# Reshaping a nanobody against a blue-light sensor

Our target is a Paracoccus protein of the BLUF family, the sensors of blue light using FAD, and the sequence may cover just one domain of it.

Here is the target: MQLTRLVYASHHGGTSEEALRDIFDRSCSNNEKDGITGLLIAGEEDFLQLLEGGRTEVAECMMRIMKDDRHQRIRILLAGETGSRLFSEWSMRCMTTAQIRRKSRIATG

And here is the starting nanobody: QVQLQESGGGLVQAGGSLRLSCAGSGRTSSILLTAWFRQAPGKEREFVSSIIFILGETVYRDSVKGRFTIARDNAANAVYLQMNSLKPEDTAVYYCAALLRGRTEDYWGQGTQVTVSS

Predicted complex (target, then binder):
Amino acid sequence: MQLTRLVYASHHGGTSEEALRDIFDRSCSNNEKDGITGLLIAGEEDFLQLLEGGRTEVAECMMRIMKDDRHQRIRILLAGETGSRLFSEWSMRCMTTAQIRRKSRIATG
Amino acid sequence: QVQLQESGGGLVQAGGSLRLSCAGSGRTSSILLTAWFRQAPGKEREFVSSIIFILGETVYRDSVKGRFTIARDNAANAVYLQMNSLKPEDTAVYYCAALLRGRTEDYWGQGTQVTVSS
Repeated sequence: MQLTRLVYASHHGGTSEEALRDIFDRSCSNNEKDGITGLLIAGEEDFLQLLEGGRTEVAECMMRIMKDDRHQRIRILLAGETGSRLFSEWSMRCMTTAQIRRKSRIATG
Repeated sequence: QVQLQESGGGLVQAGGSLRLSCAGSGRTSSILLTAWFRQAPGKEREFVSSIIFILGETVYRDSVKGRFTIARDNAANAVYLQMNSLKPEDTAVYYCAALLRGRTEDYWGQGTQVTVSS
């Protein structure tokens, strides 16, 4: 069974909470369907994502990401084959950075 | 190439604390993330915590969140796992692993035993 792991960073330019929620929801849904596990982390202006799955499924996921205007200046940090998943507990663990979480607490405050 | 060495395991009573260290040598500047996993006898290895170097963000298994803290010491090329409020269920061999930029291999340490007595 061949697994691919891909890590990339991209720029989203400070997208809204609503848009982040939509990205997270679609990422979790699509990746669960496609047998992809990993992490999706949103910072103030950037994403970092780790994808683990079948070679074709990861490639198709990456193609969707490249067509999405909310992922600009994509940088591949790691791509290759692996023997096992590191993040198999989740279909996709989606989270925001501490900086965003602190700003949200202040805003709701 | 990176080599990882865990330390800091041992025997502790429930409610106690331990601090694990994952010391790296070699091409440590290429590490994207370091993660801790644990494996109890007869069970599958499970994720415990990770620190993602480029963002400085931490990820925790839900059952350890609030009790365990992962942190990086850049000067020492080491990652620490502070484990507080330990429970017998935390008994396992703890492994650190790293992913490197541009490499396909998972890099693993040899493991350190943590035993929590009731």

The site is built on the target's beta sheet, which presents the hydrophobic side chains I41, L48, L77 and L78, along with the charged R5. A loop adds L86, F87, E89 and W90, and a helical stretch around A98 borders the site. The nanobody meets this surface with all three CDR loops and part of its framework. Numbering runs sequentially along each chain and follows no antibody scheme.

Nothing here is measured in a lab: the structures are predicted, and each effect is judged from the computed interface. Each step makes a mutation in the best design so far, which we call the incumbent.

## 1. T104K

We begin in CDR3, where T104 rests against the target's G80, and change it to lysine. Predicted affinity falls sharply, and the model cannot place the variant with confidence. A target glycine lets a partner come close to the backbone, so a long, charged side chain may be hard to fit there. The starting design remains the incumbent.

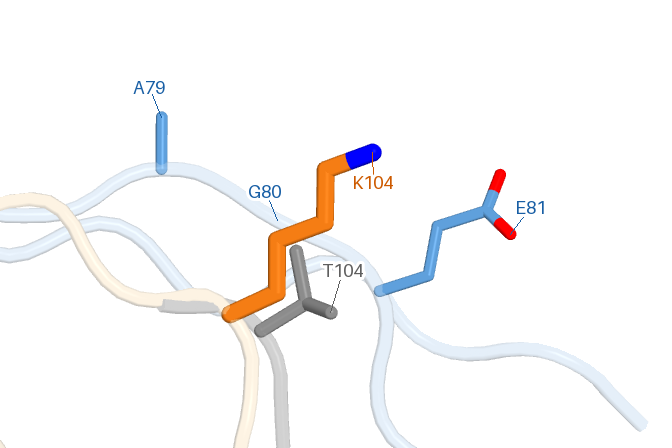
T104K is shown near the target's A79, G80 and E81, with the old side chain in gray, the new one in orange and target residues in blue. The close-ups each come from a single predicted structure, whose polar contacts are dashed; the discussion ignores those that don't recur across predictions.

## 2. G102L

In the same loop, G102 makes a backbone-to-backbone hydrogen bond with the target's L77. With leucine here, the design ranks far worse and is set aside. It has no reliable pose to inspect, but glycine reaches backbone angles that other residues find costly, and the hydrogen bond may depend on that freedom.

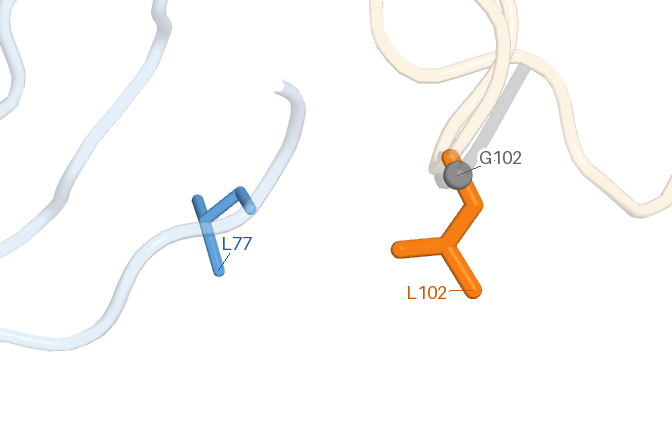
G102L appears beside the target's L77.

## 3. L32N

Over in CDR1, L32 lies against the target's L77 and L78. Turning it into asparagine is computed to be strongly unfavorable, so leucine stays. The variant's position on the target is uncertain. Asparagine is roughly leucine's shape, but its amide needs hydrogen-bond partners, which the target's leucine side chains cannot offer, and that is probably the cost.

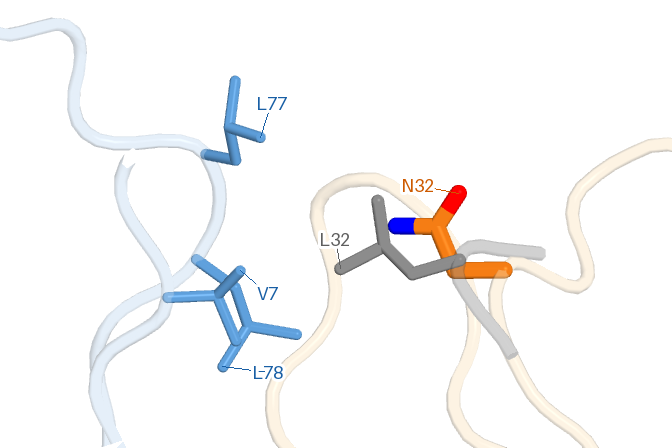
This view shows L32N with V7, L77 and L78 of the target.

## 4. L99W

Back in CDR3, L99 touches the target's R5 and L86, and this step makes it tryptophan. The variant is much less likely to bind, by the model, and we drop it. No dependable complex emerges. A plausible reading is that the rigid indole ring is too large for the space leucine occupies.

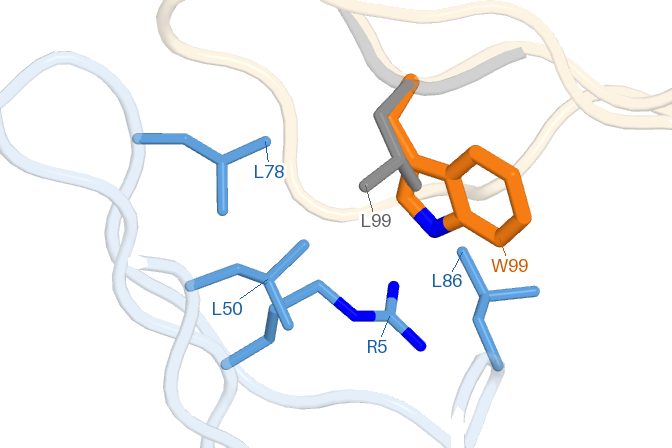
L99W is laid onto the incumbent's pose, among the target's R5, L50, L78 and L86.

## 5. I52L

Now to CDR2, where I52, in contact with the target's I41, becomes its isomer leucine. The mutation is expected to reduce affinity greatly, and isoleucine is retained. With no trustworthy structure, the contacts cannot explain so large an effect. Perhaps the fit depends on a side chain that branches right next to the backbone.

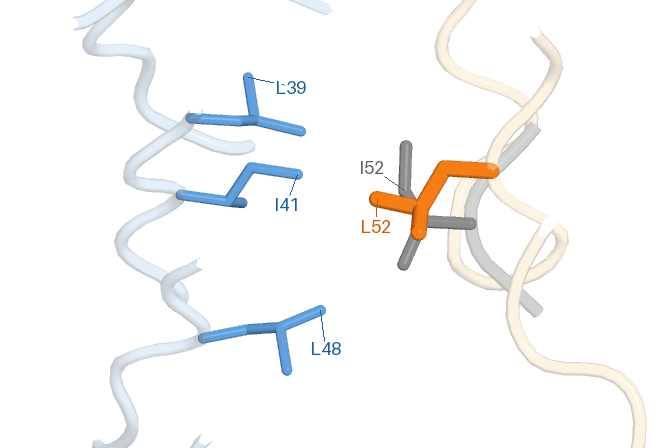
Target residues L39, I41 and L48 are drawn around I52L.

## 6. L99G

We return to L99, the partner of the target's R5 and L86, and remove its side chain by substituting glycine. Predicted affinity drops steeply, leaving the incumbent in place. The model settles on no convincing arrangement. Glycine would be likely to leave a hole in the interface, and it may also loosen CDR3.

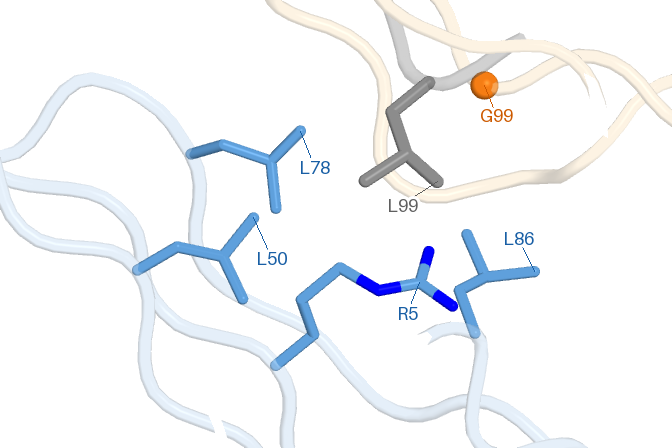
L99G is seen with the target's R5, L50, L78 and L86.

## 7. L99Q

That same leucine, still against the target's R5 and L86, now becomes glutamine. This ranks far worse and is discarded, again without a credible pose. Glutamine is close to leucine in bulk but has a polar tip. Taken with tryptophan and glycine, it suggests that the position needs both moderate size and hydrophobic character.

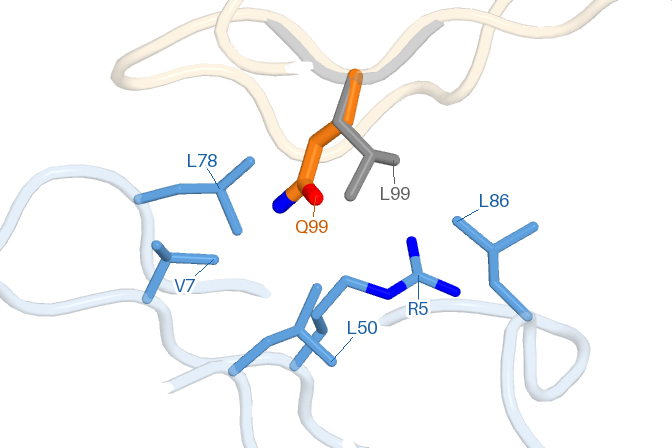
L99Q is overlaid on the incumbent's pose, with the target's R5, V7, L50, L78 and L86.

## 8. S50N

S50 in CDR2 has no consistent contact with the target, and here it becomes asparagine. The change is computed to be highly unfavorable, so we keep serine. The resulting complex is uncertain, and there is no lost contact to blame. The larger side chain might crowd neighboring binder residues that do meet the target.

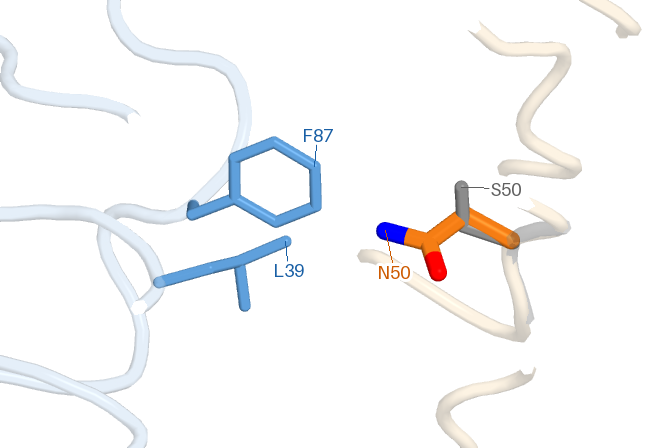
S50N is placed on the incumbent's pose, with the target's L39 and F87.

## 9. G102V

Next, valine replaces G102, the CDR3 residue whose backbone pairs with that of the target's L77. By the model, binding becomes far less likely, and the starting design is still the incumbent. This variant cannot be placed reliably either. Leucine and valine give the same answer, which suggests that the loop needs glycine's flexibility or has little room for a side chain.

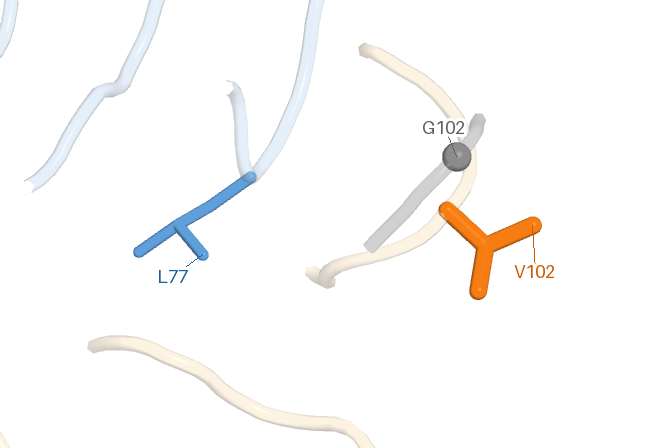
The target's L77 is shown next to G102V.

## 10. E57R

E57 in CDR2 touches the target's T97, hydrogen-bonds to the backbone of its A98 and forms a salt bridge with its R101. Arginine reverses the charge. Predicted affinity rises, and the E57R design becomes the incumbent.

The arginine lies against the target's I41 and I100 and hydrogen-bonds to the backbone at A42 and Q99. Elsewhere, the binder's T104 gains contact with the target's A79, while the binder's D62 loses its salt bridge to the target's R93. The likely lesson is that a long side chain, able to reach the hydrophobic sheet and donate hydrogen bonds, can be worth more than the salt bridges given up.

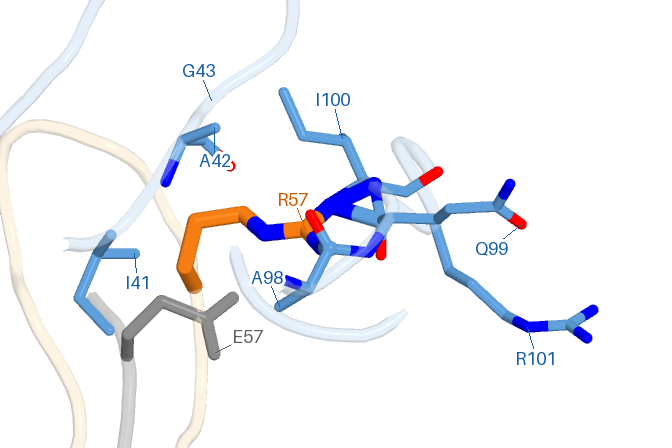
E57R is shown with target residues including I41, A42, A98, Q99, I100 and R101.

## 11. T104Q

In the new incumbent, T104 sits against the target's A79 and G80, hydrogen-bonds to the backbone of E81, and uses its own backbone to bond with the target's R5. With glutamine there, the design ranks worse and is not kept.

Q104 preserves the bond to R5, touches the target's L78, G80 and E81, and hydrogen-bonds to the backbone of A79. Those contacts look reasonable and do not explain the decline. As with lysine, holding a long, flexible side chain in place may cost more than it returns.

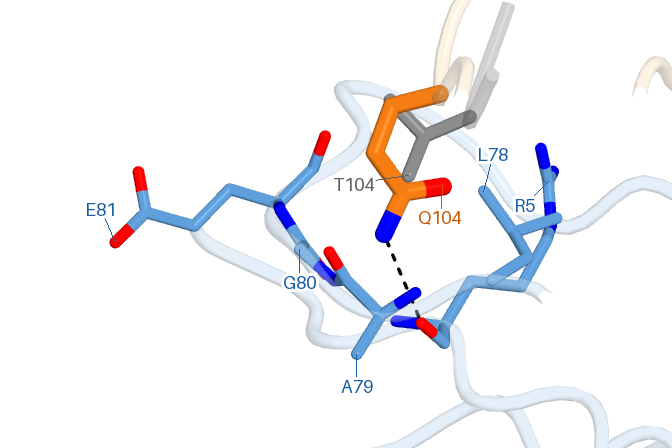
T104Q appears with the target's R5 and the stretch from L78 to E81.

## 12. T104P

The same threonine, with its contacts to the target's R5, A79, G80 and E81, now becomes proline. This mutation is expected to enhance affinity, and the incumbent becomes E57R/T104P.

Proline keeps the backbone hydrogen bond to R5 and the contact with G80, but gives up A79 and E81. The binder's F37 also picks up the target's F87. Since the position does better without those local interactions, the gain may come from a compact ring that holds CDR3 in a suitable shape. That would fit the results for lysine and glutamine too.

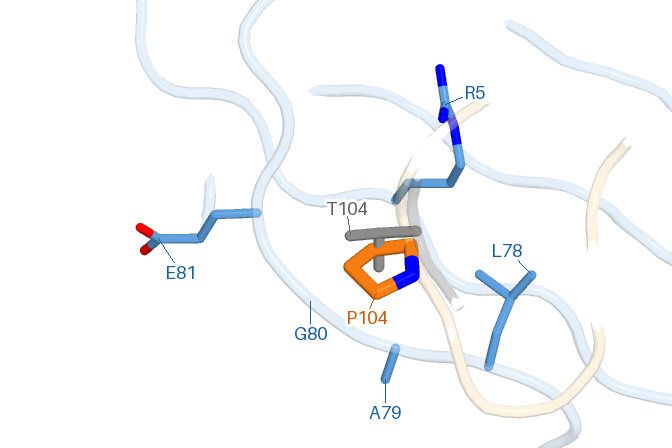
Here T104P is drawn alongside the target's R5, L78, A79, G80 and E81.

## 13. V59Y

V59 in CDR2 leans on the target's I41, and this step enlarges it to tyrosine. Predicted affinity falls a long way, so valine stays. The tyrosine meets the target's M95 instead of I41. Meanwhile, the binder's I52 loses the target's L48, and its R57 loses the target's G43. The ring seems too big for valine's place and may disturb the packing of the whole loop.

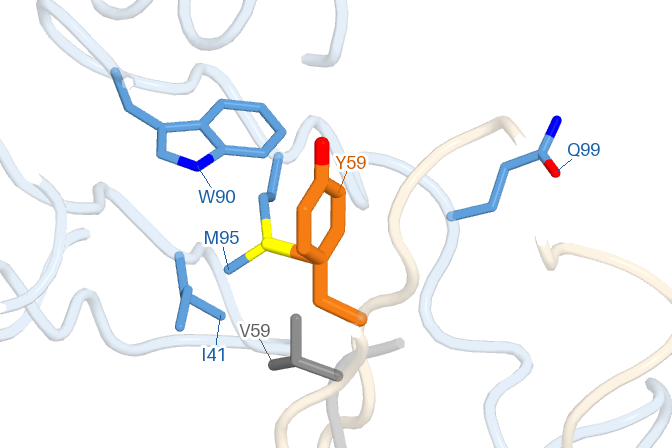
V59Y is pictured with I41, W90, M95 and Q99 of the target.

## 14. R101G

The binder's own R101, in CDR3, only grazes the target's L77. Replacing it with glycine is computed to be very unfavorable, and the incumbent stands. The model gives no firm placement, and such a slight contact hardly accounts for the loss. A glycine directly before G102 may make the loop too floppy, or the arginine may help support its shape.

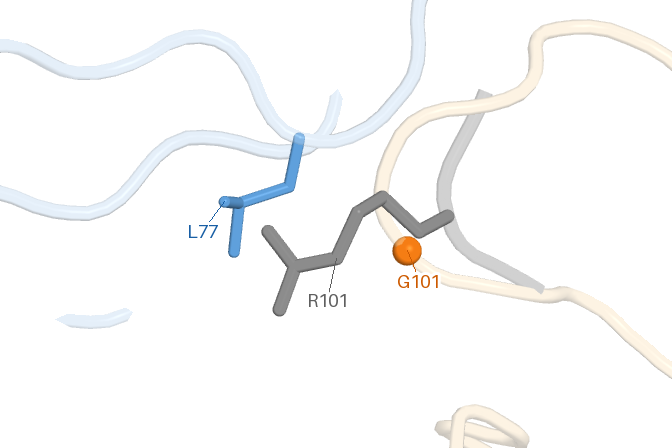
The binder's R101G mutation is shown by the target's L77.

## 15. L55R

L55 in CDR2 nestles among the target's I41, D46, F47 and L48, and we now give it an arginine side chain. The model makes this variant much less likely to bind, and it goes no further.

R55 merely brushes D46, the nanobody shifts on the target, and the binder's R57 loses contact with the target's G43. A nearby aspartate might seem to invite a positive charge, but hydrophobic packing appears to matter more at this spot.

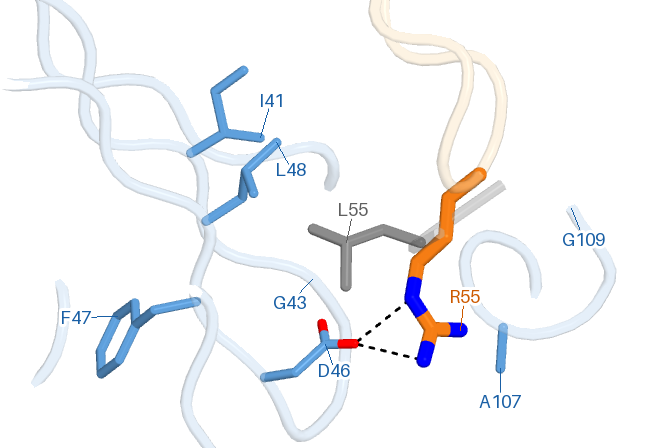
L55R is displayed with target residues including I41, G43, D46, F47 and L48.

## 16. I54L

Next door, I54 makes only glancing contact with the target's L48 and L77 in the incumbent. With leucine in its place, predicted affinity is essentially unchanged, and we stay with isoleucine. L54 settles more fully against L48, while the binder's F47 loses the target's W90. These changes may offset each other, or the position may simply accept either isomer.

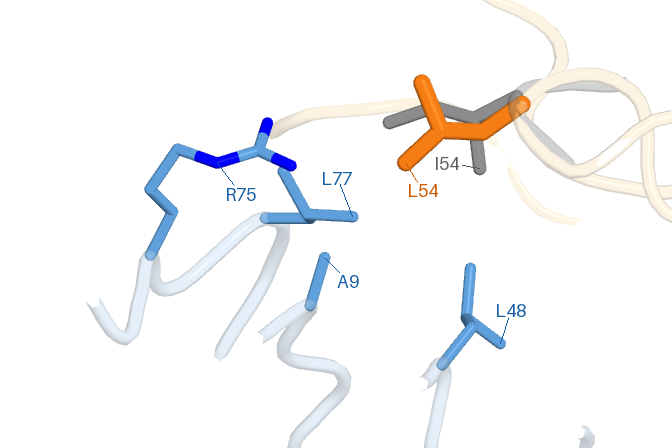
I54L is seen among the target's A9, L48, R75 and L77.

## 17. L32I

We revisit L32 in CDR1, which lies on the target's L77 and L78, this time with isoleucine. The design ranks about the same, so the incumbent holds. I32 keeps L77 and trades L78 for the target's V7, and the binder's D106 loses contact with the target's L86. Set beside asparagine, this suggests that hydrophobicity matters more here than exact branching.

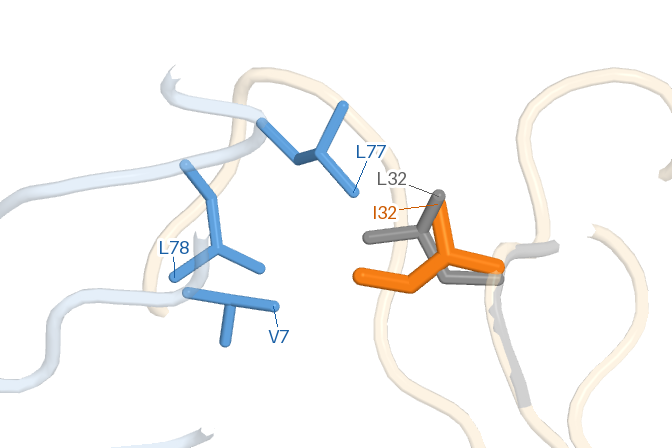
The target's V7, L77 and L78 accompany L32I.

## 18. R57K

R57, which in the incumbent rests on the target's I41 and G43, becomes lysine. The swap is computed to be roughly neutral, and arginine is retained. Lysine holds on to I41 but not G43. What the two residues share, a long aliphatic stem with a positive tip, is probably what suits this position better than glutamate.

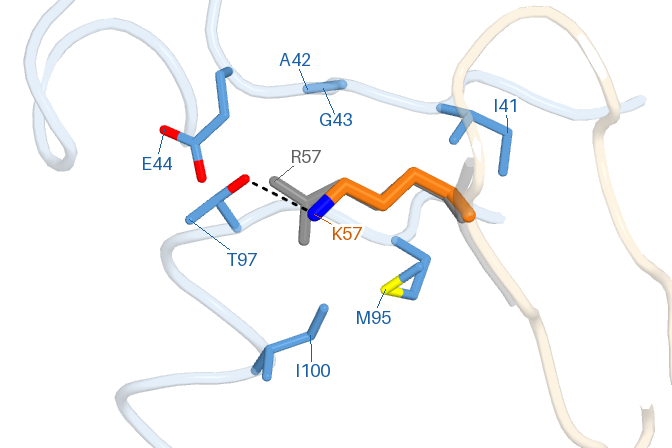
R57K is shown with target residues including I41, A42, G43, E44 and I100.

## The resulting design and what the target wants

The best design overall is E57R/T104P, which ranks far better than the starting nanobody and has a confidently predicted interface.

Its sequence is: QVQLQESGGGLVQAGGSLRLSCAGSGRTSSILLTAWFRQAPGKEREFVSSIIFILGRTVYRDSVKGRFTIARDNAANAVYLQMNSLKPEDTAVYYCAALLRGRPEDYWGQGTQVTVSS

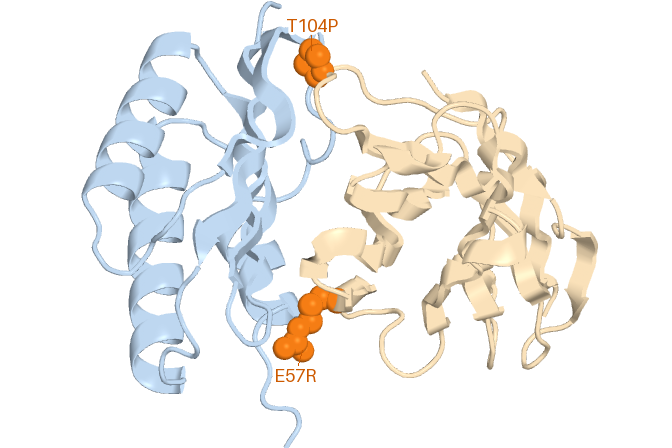
The whole final complex shows the target in pale blue and the binder in pale orange, with the side chains changed by E57R/T104P as orange spheres.

The predictions favor closely fitted aliphatic side chains over the target's sheet. In CDR2, I52, L55 and V59 cover the patch around the target's I41 and L48. Position 32 takes leucine or isoleucine against the target's L77, position 54 also accepts either, and position 99 prefers leucine against the target's R5 and L86. At position 57, the model favors arginine or lysine reaching the target's I41.

In CDR3, the predictions favor keeping R101, a glycine at 102 for backbone pairing with the target's L77, and a compact residue at 104, with proline the best of those tried. The modelled interface also uses the framework's F37, F47 and W108 against the target's L86, F87 and W90, with salt bridges from the binder's D106 and R61 to the target's R5 and E89. No step mutates those binder residues, so their individual worth is untested.

What the predictions discourage is polarity or charge at 32, 55 and 99, extra bulk at 50, 59, 99 and 102, long flexible side chains at 104, and glycine at 99 or 101. At position 52, even the move from isoleucine to leucine is predicted to be costly.